# Tuning a nanobody against Helcobacillus MutT

The surface this nanobody covers is formed by helices from near the two ends of the target sequence, along with neighbouring loops and strand residues. It mixes small hydrophobic side chains with charged ones. The target is the 8-oxo-dGTP pyrophosphatase MutT, a NUDIX enzyme from Helcobacillus.

Target sequence: MSTPPSPDRVPAFLDALRTHLAAERPWADVPAQDGAVSDSAVLALISGTSLDDAAILIEERAHTMRSQPAQFALPGGRRDPGDATAEATAVRETWEEVGLSADRFTVLGALPPVVLALRDIRVVPVIAWMPSAPASLTLSEAEVHRVLCPPLRGPGSLSDPAVVCWARAMGRSMGEAYDLPQDPDDPDDDAFVWGFTAGLLRRLLAAIDPSLVVEPTEERPVPAYRVWRPAG

Starting nanobody: DVQLVESGGGLVQPGGSLRLSCAASESLTDNDEMAWYRQGPGEQRELVAVILSGGRTQYADSVKGRFTISRDNAKNMVYLLMSNLRPEDTAVYYCNRLVGGPWGQGTQVTVSS

Predicted complex (target, then binder):
Amino acid sequence: MSTPPSPDRVPAFLDALRTHLAAERPWADVPAQDGAVSDSAVLALISGTSLDDAAILIEERAHTMRSQPAQFALPGGRRDPGDATAEATAVRETWEEVGLSADRFTVLGALPPVVLALRDIRVVPVIAWMPSAPASLTLSEAEVHRVLCPPLRGPGSLSDPAVVCWARAMGRSMGEAYDLPQDPDDPDDDAFVWGFTAGLLRRLLAAIDPSLVVEPTEERPVPAYRVWRPAG
Amino acid sequence: DVQLVESGGGLVQPGGSLRLSCAASESLTDNDEMAWYRQGPGEQRELVAVILSGGRTQYADSVKGRFTISRDNAKNMVYLLMSNLRPEDTAVYYCNRLVGGPWGQGTQVTVSS
Repeated sequence: MSTPPSPDRVPAFLDALRTHLAAERPWADVPAQDGAVSDSAVLALISGTSLDDAAILIEERAHTMRSQPAQFALPGGRRDPGDATAEATAVRETWEEVGLSADRFTVLGALPPVVLALRDIRVVPVIAWMPSAPASLTLSEAEVHRVLCPPLRGPGSLSDPAVVCWARAMGRSMGEAYDLPQDPDDPDDDAFVWGFTAGLLRRLLAAIDPSLVVEPTEERPVPAYRVWRPAG
Repeated sequence: DVQLVESGGGLVQPGGSLRLSCAASESLTDNDEMAWYRQGPGEQRELVAVILSGGRTQYADSVKGRFTISRDNAKNMVYLLMSNLRPEDTAVYYCNRLVGGPWGQGTQVTVSS
């Protein structure tokens, strides 16, 4: 079994993020606040050796799921009884969902939890790094439709003004979004990242380098099949 | 929704200082990441300062060393201390949560002799 990349290999473009993560309390160990709050964790996996080749792994949830079908998310899920920490949850869920083992990346720390008050869920973003975007992954067909690794900088990236937009859904503005480039060989393909995940990406980009945070100039509609309503 | 009201703008000479305030309608915590943005005449709104969780700050290169973002959670306030102001800092300044939220009306800063 190989071992995770050494922390000494983490590139300099992540220095500000690492300083931020080290100066915070170890959010990866945050205990449940009360018995009603559901604990979840996600993995924000950054790849690359510089901002020019940096990317972040996201997944499109399987279209057959009962909850949030076809939405883009970071790999992750609910804490199991065997998970001692939020880090353990994020690492386990990443393996289960996309087949990426813990020896492939280095955990850098975690950001403070985000509480989804309407769902009574607490989500801890766990931050990790690997030298290059993962090749070939074995996806859980029940949970994951596909994986994308959008770049942080350059054309088609999370900091490209052509990508960054305001999401419009249900007749109103729904906040920041990323309208990632379509596959030119699939006219029905789109990759519209909005909602909770877009917010997490924006937080991560600001912590890495504020210049990566681009303000939207136009609204774009969320594709209807990506707008999820709880069963009524 | 958190409502945010900016104040403290005005006319100031080059090299001068101003302190902008942002009053929040709901409690702020160390987990609430807040930012100051500005929009100059004919320009797009840009992020100039952010206060991350736990109080760490980051700045756009154009204002680094001259601007300081801070917060007072007991008063539900976020501040932007602007020093050594330049004509190119002329803009409407907005406070917002880093993630989402409606924009306030902003506060005008004009740097002119």

All structures and binding changes here come from a prediction model, with nothing measured at the bench. Numbering runs sequentially along each chain, without an antibody numbering scheme. Each candidate is built on and compared with the template, meaning the best design so far.

## 1. E33→D

Shortening this CDR1 acid makes predicted binding weaker. In the template, E33 lies against target R203 and forms a salt bridge with it. Aspartate keeps the charge but has less reach, which may matter in these surroundings, though the model finds no reliable pose to check that against.

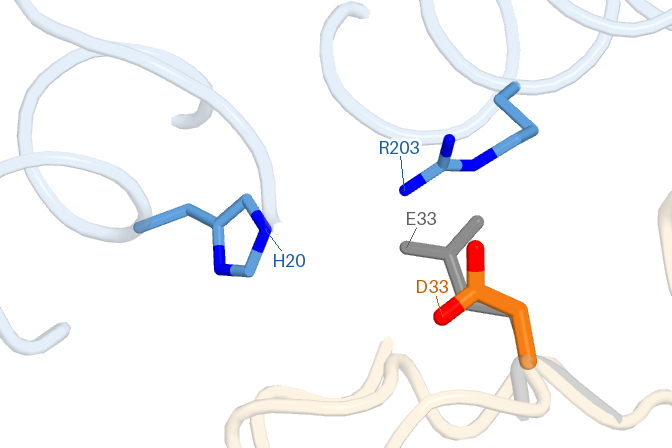
E33→D overlaid on the template's pose near target H20 and R203, with the old side chain gray, the new one orange and target residues blue. Dashes in these pictures mark polar contacts in a single prediction; the description keeps to bonds found in a majority of the models.

## 2. G100→S

With serine at this CDR3 position, predicted binding is much stronger. The glycine's backbone already hydrogen bonds to target E176. Serine preserves that bond and adds another to the same residue. A small hydroxyl is a good partner for a carboxylate, which probably explains the gain. S100 goes into the template.

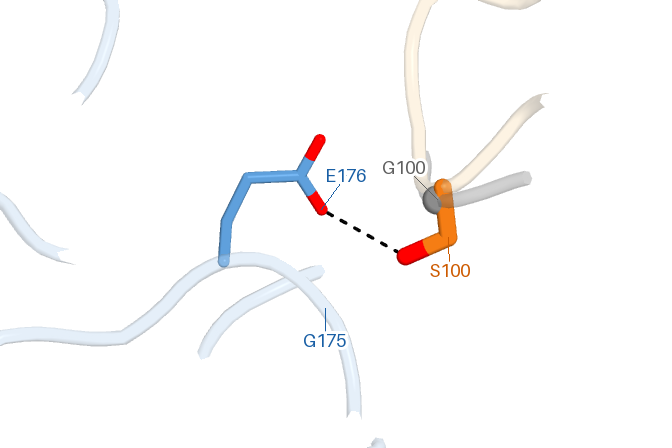
G100→S beside target G175 and E176.

## 3. L52→I

This CDR2 replacement has a strongly negative predicted effect. L52 rests against target H20 and A207, and the isoleucine version cannot be placed with confidence. The two residues are the same size, but isoleucine branches closer to the backbone, so shape may be the problem.

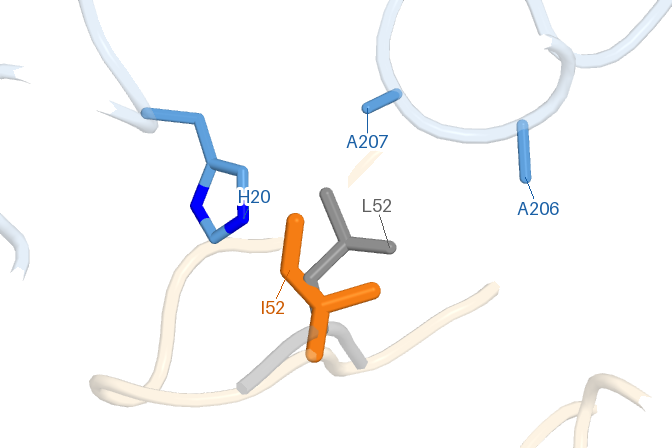
L52→I overlaid on the template's pose near target H20, A206 and A207.

## 4. L52→Q

Glutamine at the same position is far less likely to bind, by the model. It puts a polar amide where leucine meets target H20 and A207, and no dependable pose emerges. Together with the isoleucine result, this suggests that both leucine's shape and its hydrophobicity suit the spot.

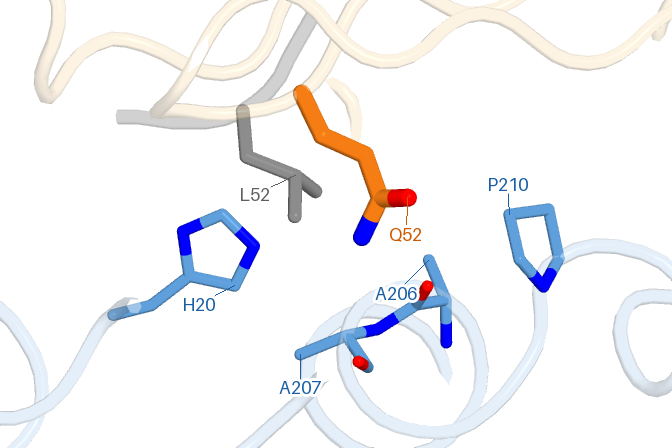
L52→Q with target H20, A206, A207 and P210.

## 5. S53→Q

Predicted binding is weaker with this longer CDR2 side chain. In the current template, S53 hydrogen bonds to target E24 and touches P112. Glutamine stays on P112 but trades E24 for a bond to the backbone of P113, while framework Q44 loses contact with target T217. The longer residue may be nudging the nanobody into a less favorable position.

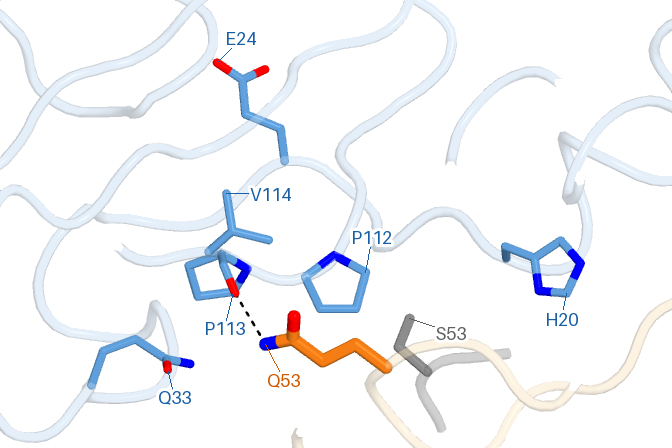
S53→Q among target H20, E24, Q33, P112, P113 and V114.

## 6. E33→Y and V99→L

Changing CDR1 and CDR3 together leaves predicted binding much weaker. Tyrosine removes E33's salt bridge to target R203, and leucine adds bulk where V99 sits against G199, R202 and R203. The model cannot settle on a pose, and this candidate does not separate the two effects.

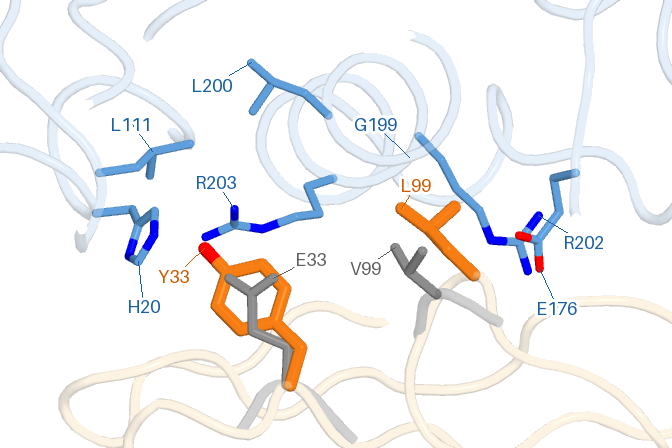
E33→Y and V99→L overlaid on the template's pose, with target residues including G199, R202 and R203.

## 7. E33→R and L98→E

The predicted effect of this pair is strongly negative. Arginine brings a positive charge to the position facing target R203. In CDR3, L98 bonds to R202 through its backbone and lies on R203 and A206, so glutamate puts a charge into a hydrophobic contact. Either could be harmful, and there is no trustworthy pose to tell them apart.

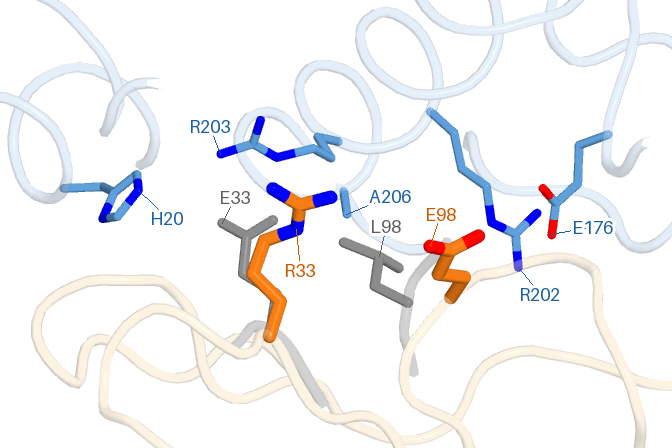
E33→R and L98→E overlaid on the template's pose near target R202, R203 and A206.

## 8. L52→I and S53→G

This CDR2 double is much less likely to bind, by the model, and its placement is uncertain. Glycine removes the serine side chain near target E24 and P112. Isoleucine alone already gives a large predicted loss, so we learn only that the extra flexibility next door does not rescue it.

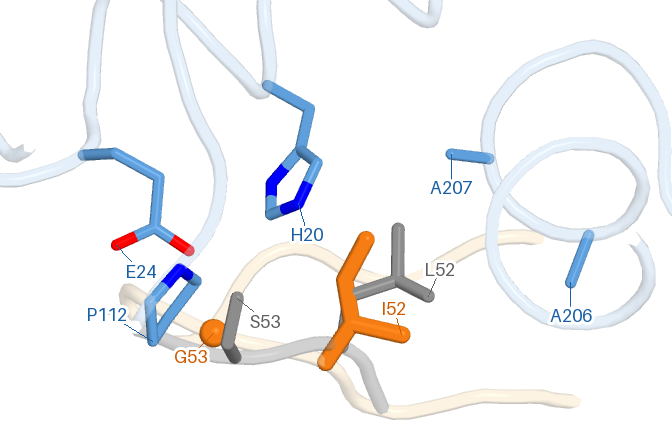
L52→I and S53→G overlaid on the template's pose near target H20, E24, P112 and A207.

## 9. L98→F

Predicted binding becomes much weaker, with no convincing pose. Phenylalanine keeps the hydrophobic character of L98 but is larger and flatter. Leucine's place on target R203 and A206 may suit a compact aliphatic group better than a ring.

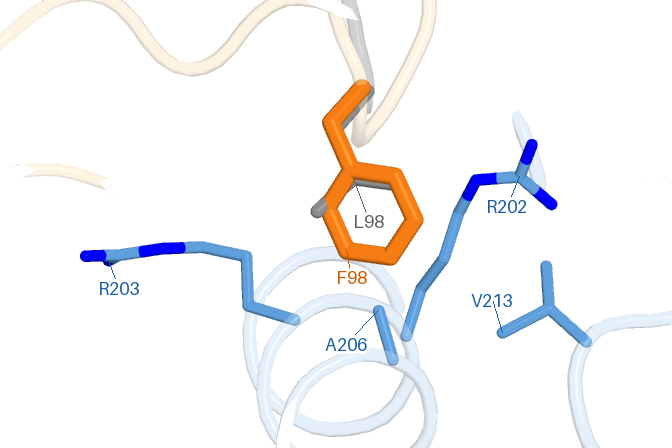
L98→F overlaid on the template's pose near target R202, R203, A206 and V213.

## 10. Q58→W

Tryptophan at this CDR2 position has a large negative predicted effect. Q58 hydrogen bonds to the backbone of target A207 and leans on P210, at the end of a helix, where carbonyls are often free to accept a bond. A bulky indole probably cannot copy the amide's geometry, although the model offers no firm pose.

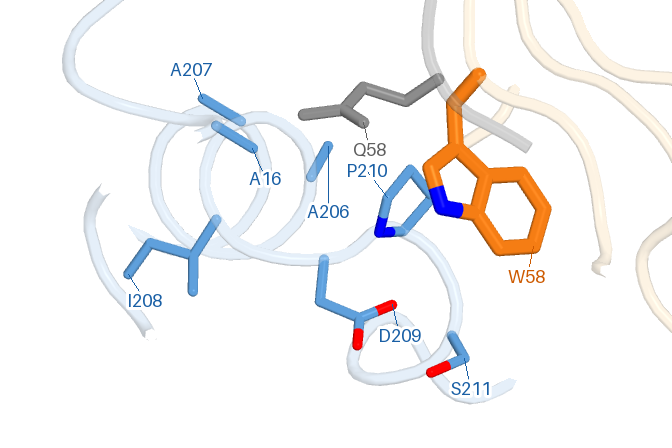
Q58→W with target residues including A207, I208, D209 and P210.

## 11. E33→Y

On its own, this replacement makes the nanobody far less likely to bind, by the model. The salt bridge to target R203 is no longer possible, and the pose is unresolved. Tyrosine is therefore enough to produce a large loss like that of candidate 6, leaving the effect of V99→L unknown.

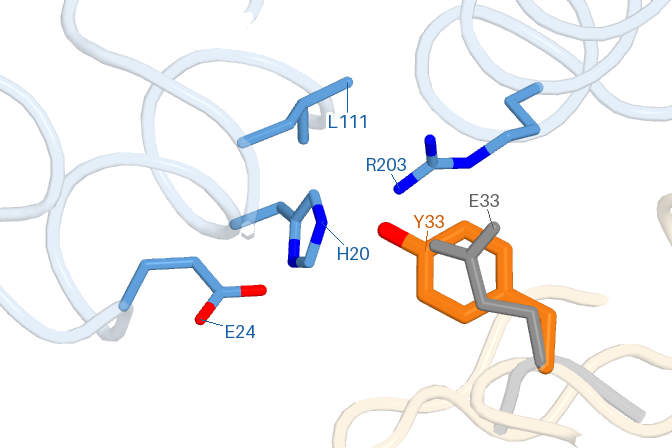
E33→Y overlaid on the template's pose near target H20, E24, L111 and R203.

## 12. R56→F

An aromatic residue at this CDR2 position makes predicted binding much stronger. R56 touches target T19 and H20 without forming a salt bridge. Phenylalanine keeps H20 and reaches A16 and A207, spanning both helices, and the backbone of binder S53 gains a hydrogen bond to H20.

Framework Q44 and R45 lose their contacts with target T217 and E215, but covering a largely nonpolar patch with a ring appears to outweigh that. F56 joins S100 in the template.

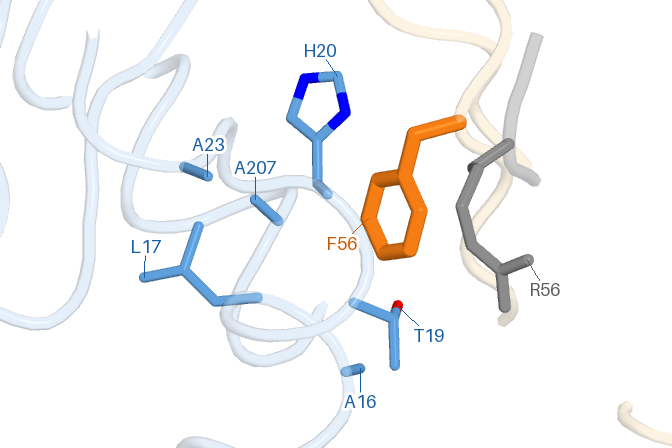
R56→F among target A16, L17, T19, H20, A23 and A207.

## 13. L98→F and S100→G

Together these CDR3 replacements have a strongly negative predicted effect. This time F98 has a pose, in which it keeps leucine's contacts and also lies against target R202 and V213. G100 retains the backbone bond to E176 but loses the one that serine added. Both residues have fared worse in single comparisons, so both may contribute, and the ring's wider contact does not make up the difference.

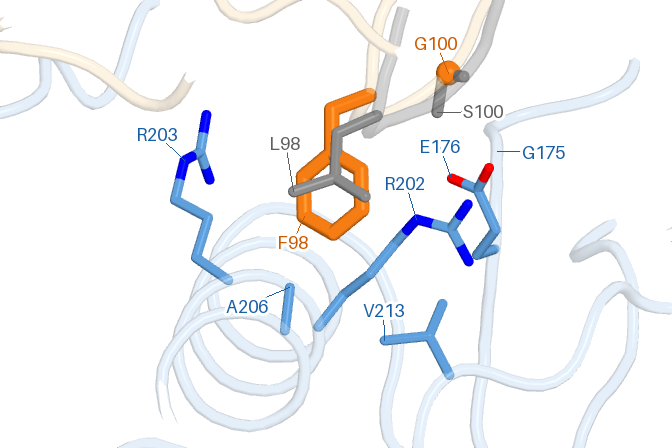
L98→F and S100→G with target G175, E176, R202, R203, A206 and V213.

## 14. E33→F and F56→I

Predicted binding is much weaker for this combination. It removes the acid paired with target R203 and also the ring covering A16, H20 and A207. Both are plausible causes, and the model gives no reliable arrangement to inspect.

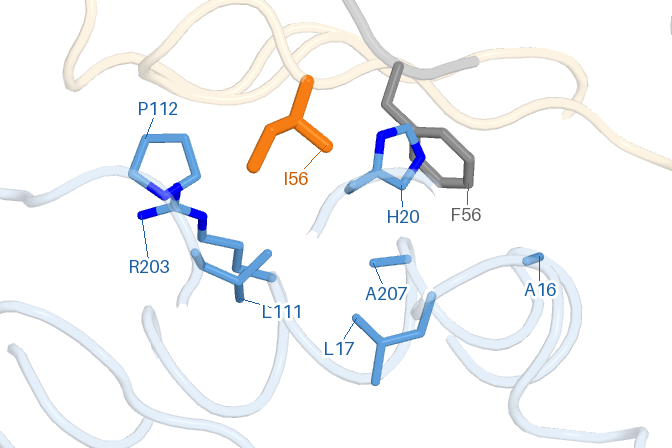
F56→I with target residues including A16, L17, H20 and A207.

## 15. S53→V and Q58→Y

By the model, this CDR2 pair is far less likely to bind. V53 still touches target P112, but the backbone bond to H20 is gone. Y58 gives up glutamine's bond to A207 and its contact with P210, and settles on A16, H20 and A207, the patch F56 occupied.

F56 in turn leaves A16 and A207 for P112, while binder L98 picks up contact with R202. The two rings seem to compete for one site, although this candidate alone cannot assign the loss to tyrosine.

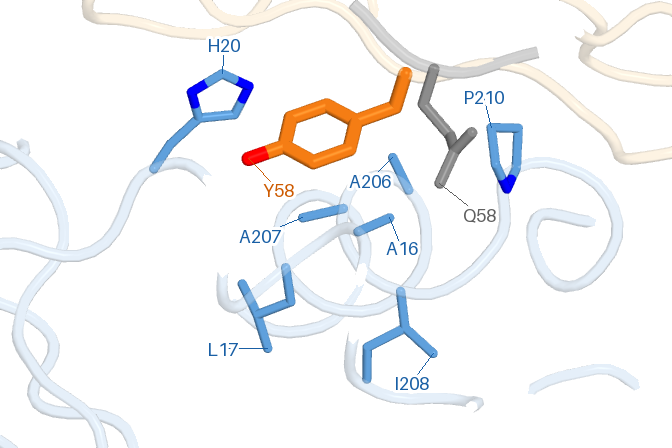
Q58→Y with target residues including A16, H20, A207 and P210.

## 16. F56→A

Trimming the ring to a methyl group makes predicted binding much weaker. Alanine reaches only target H20, leaving A16 and A207. Binder Q44 regains T217, and binder D61 moves away from the like-charged target D209, but neither compensates. This supports the idea that the ring's coverage is what makes F56 useful.

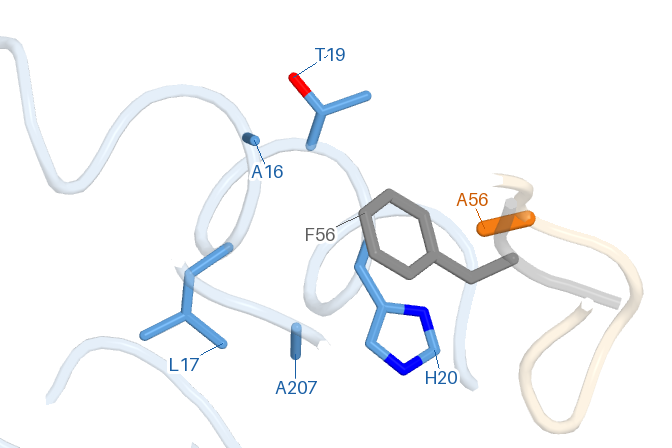
F56→A with target A16, L17, T19, H20 and A207.

## 17. E33→D and S53→V

The predicted effect of this pair is positive, and it becomes the template. D33 keeps the salt bridge to target R203 without glutamate's packing. V53 stays on P112 and loses the backbone bond to H20.

The surrounding contacts shift too. Binder L47 and V50 now touch target A206, and F56 extends to L17, while L52 leaves A207 and V99 no longer rests on G199 or R203. Both replacements appeared in earlier candidates that lost, so neither can take the credit alone. They may work through a small resettling of the interface that depends on each other or on the updated template.

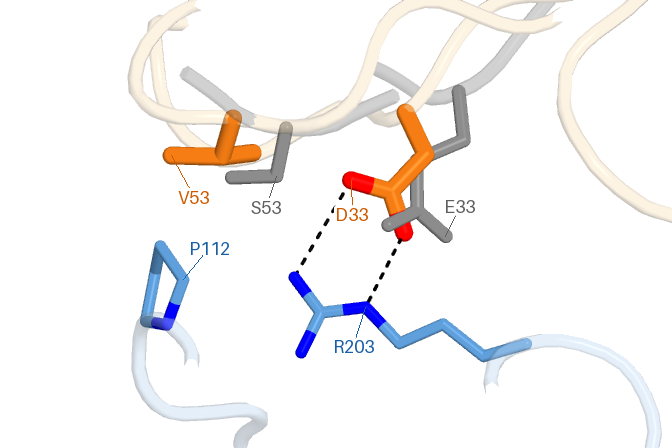
E33→D and S53→V with target P112 and R203.

## What this surface wants

The best design is candidate 17, carrying E33→D, S53→V, R56→F and G100→S. Its predicted binding is much stronger than the starting nanobody's, and the model is confident in its interface.

Final nanobody: DVQLVESGGGLVQPGGSLRLSCAASESLTDNDDMAWYRQGPGEQRELVAVILVGGFTQYADSVKGRFTISRDNAKNMVYLLMSNLRPEDTAVYYCNRLVSGPWGQGTQVTVSS

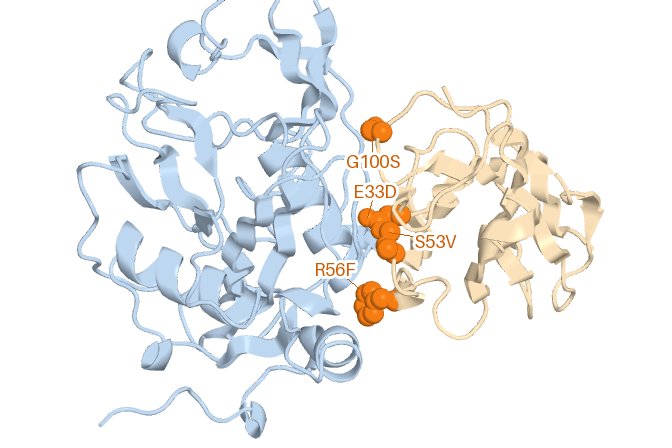
The final complex, with the target pale blue, the nanobody pale orange and side chains that differ from the start as orange spheres.

The predictions favor an aromatic ring at binder position 56, covering target A16, L17, H20 and A207, and a small hydroxyl at 100. In the final model, S100 holds target E176 through its backbone and also hydrogen bonds to E215. Position 33 favors an acid facing R203, with the better length apparently depending on context. Valine at 53, against P112, is supported only in combination with D33.

The model also prefers keeping glutamine at 58 for the target backbone at A207 and I208, and leucine at 98 against R203 and A206. Leucine is preferred at 52 as well, though its final contacts do not explain why. Target R202 is held by binder Y37 and the backbones of L98 and V99, while framework L47 covers A206, P210 and V213.

The predictions argue against losing the charge at 33, shrinking 56, putting isoleucine or glutamine at 52, lengthening 53 to glutamine, and adding rings at 58 or 98. On this surface, they favor aromatic bulk at position 56 and compact or hydrogen-bonding side chains around it.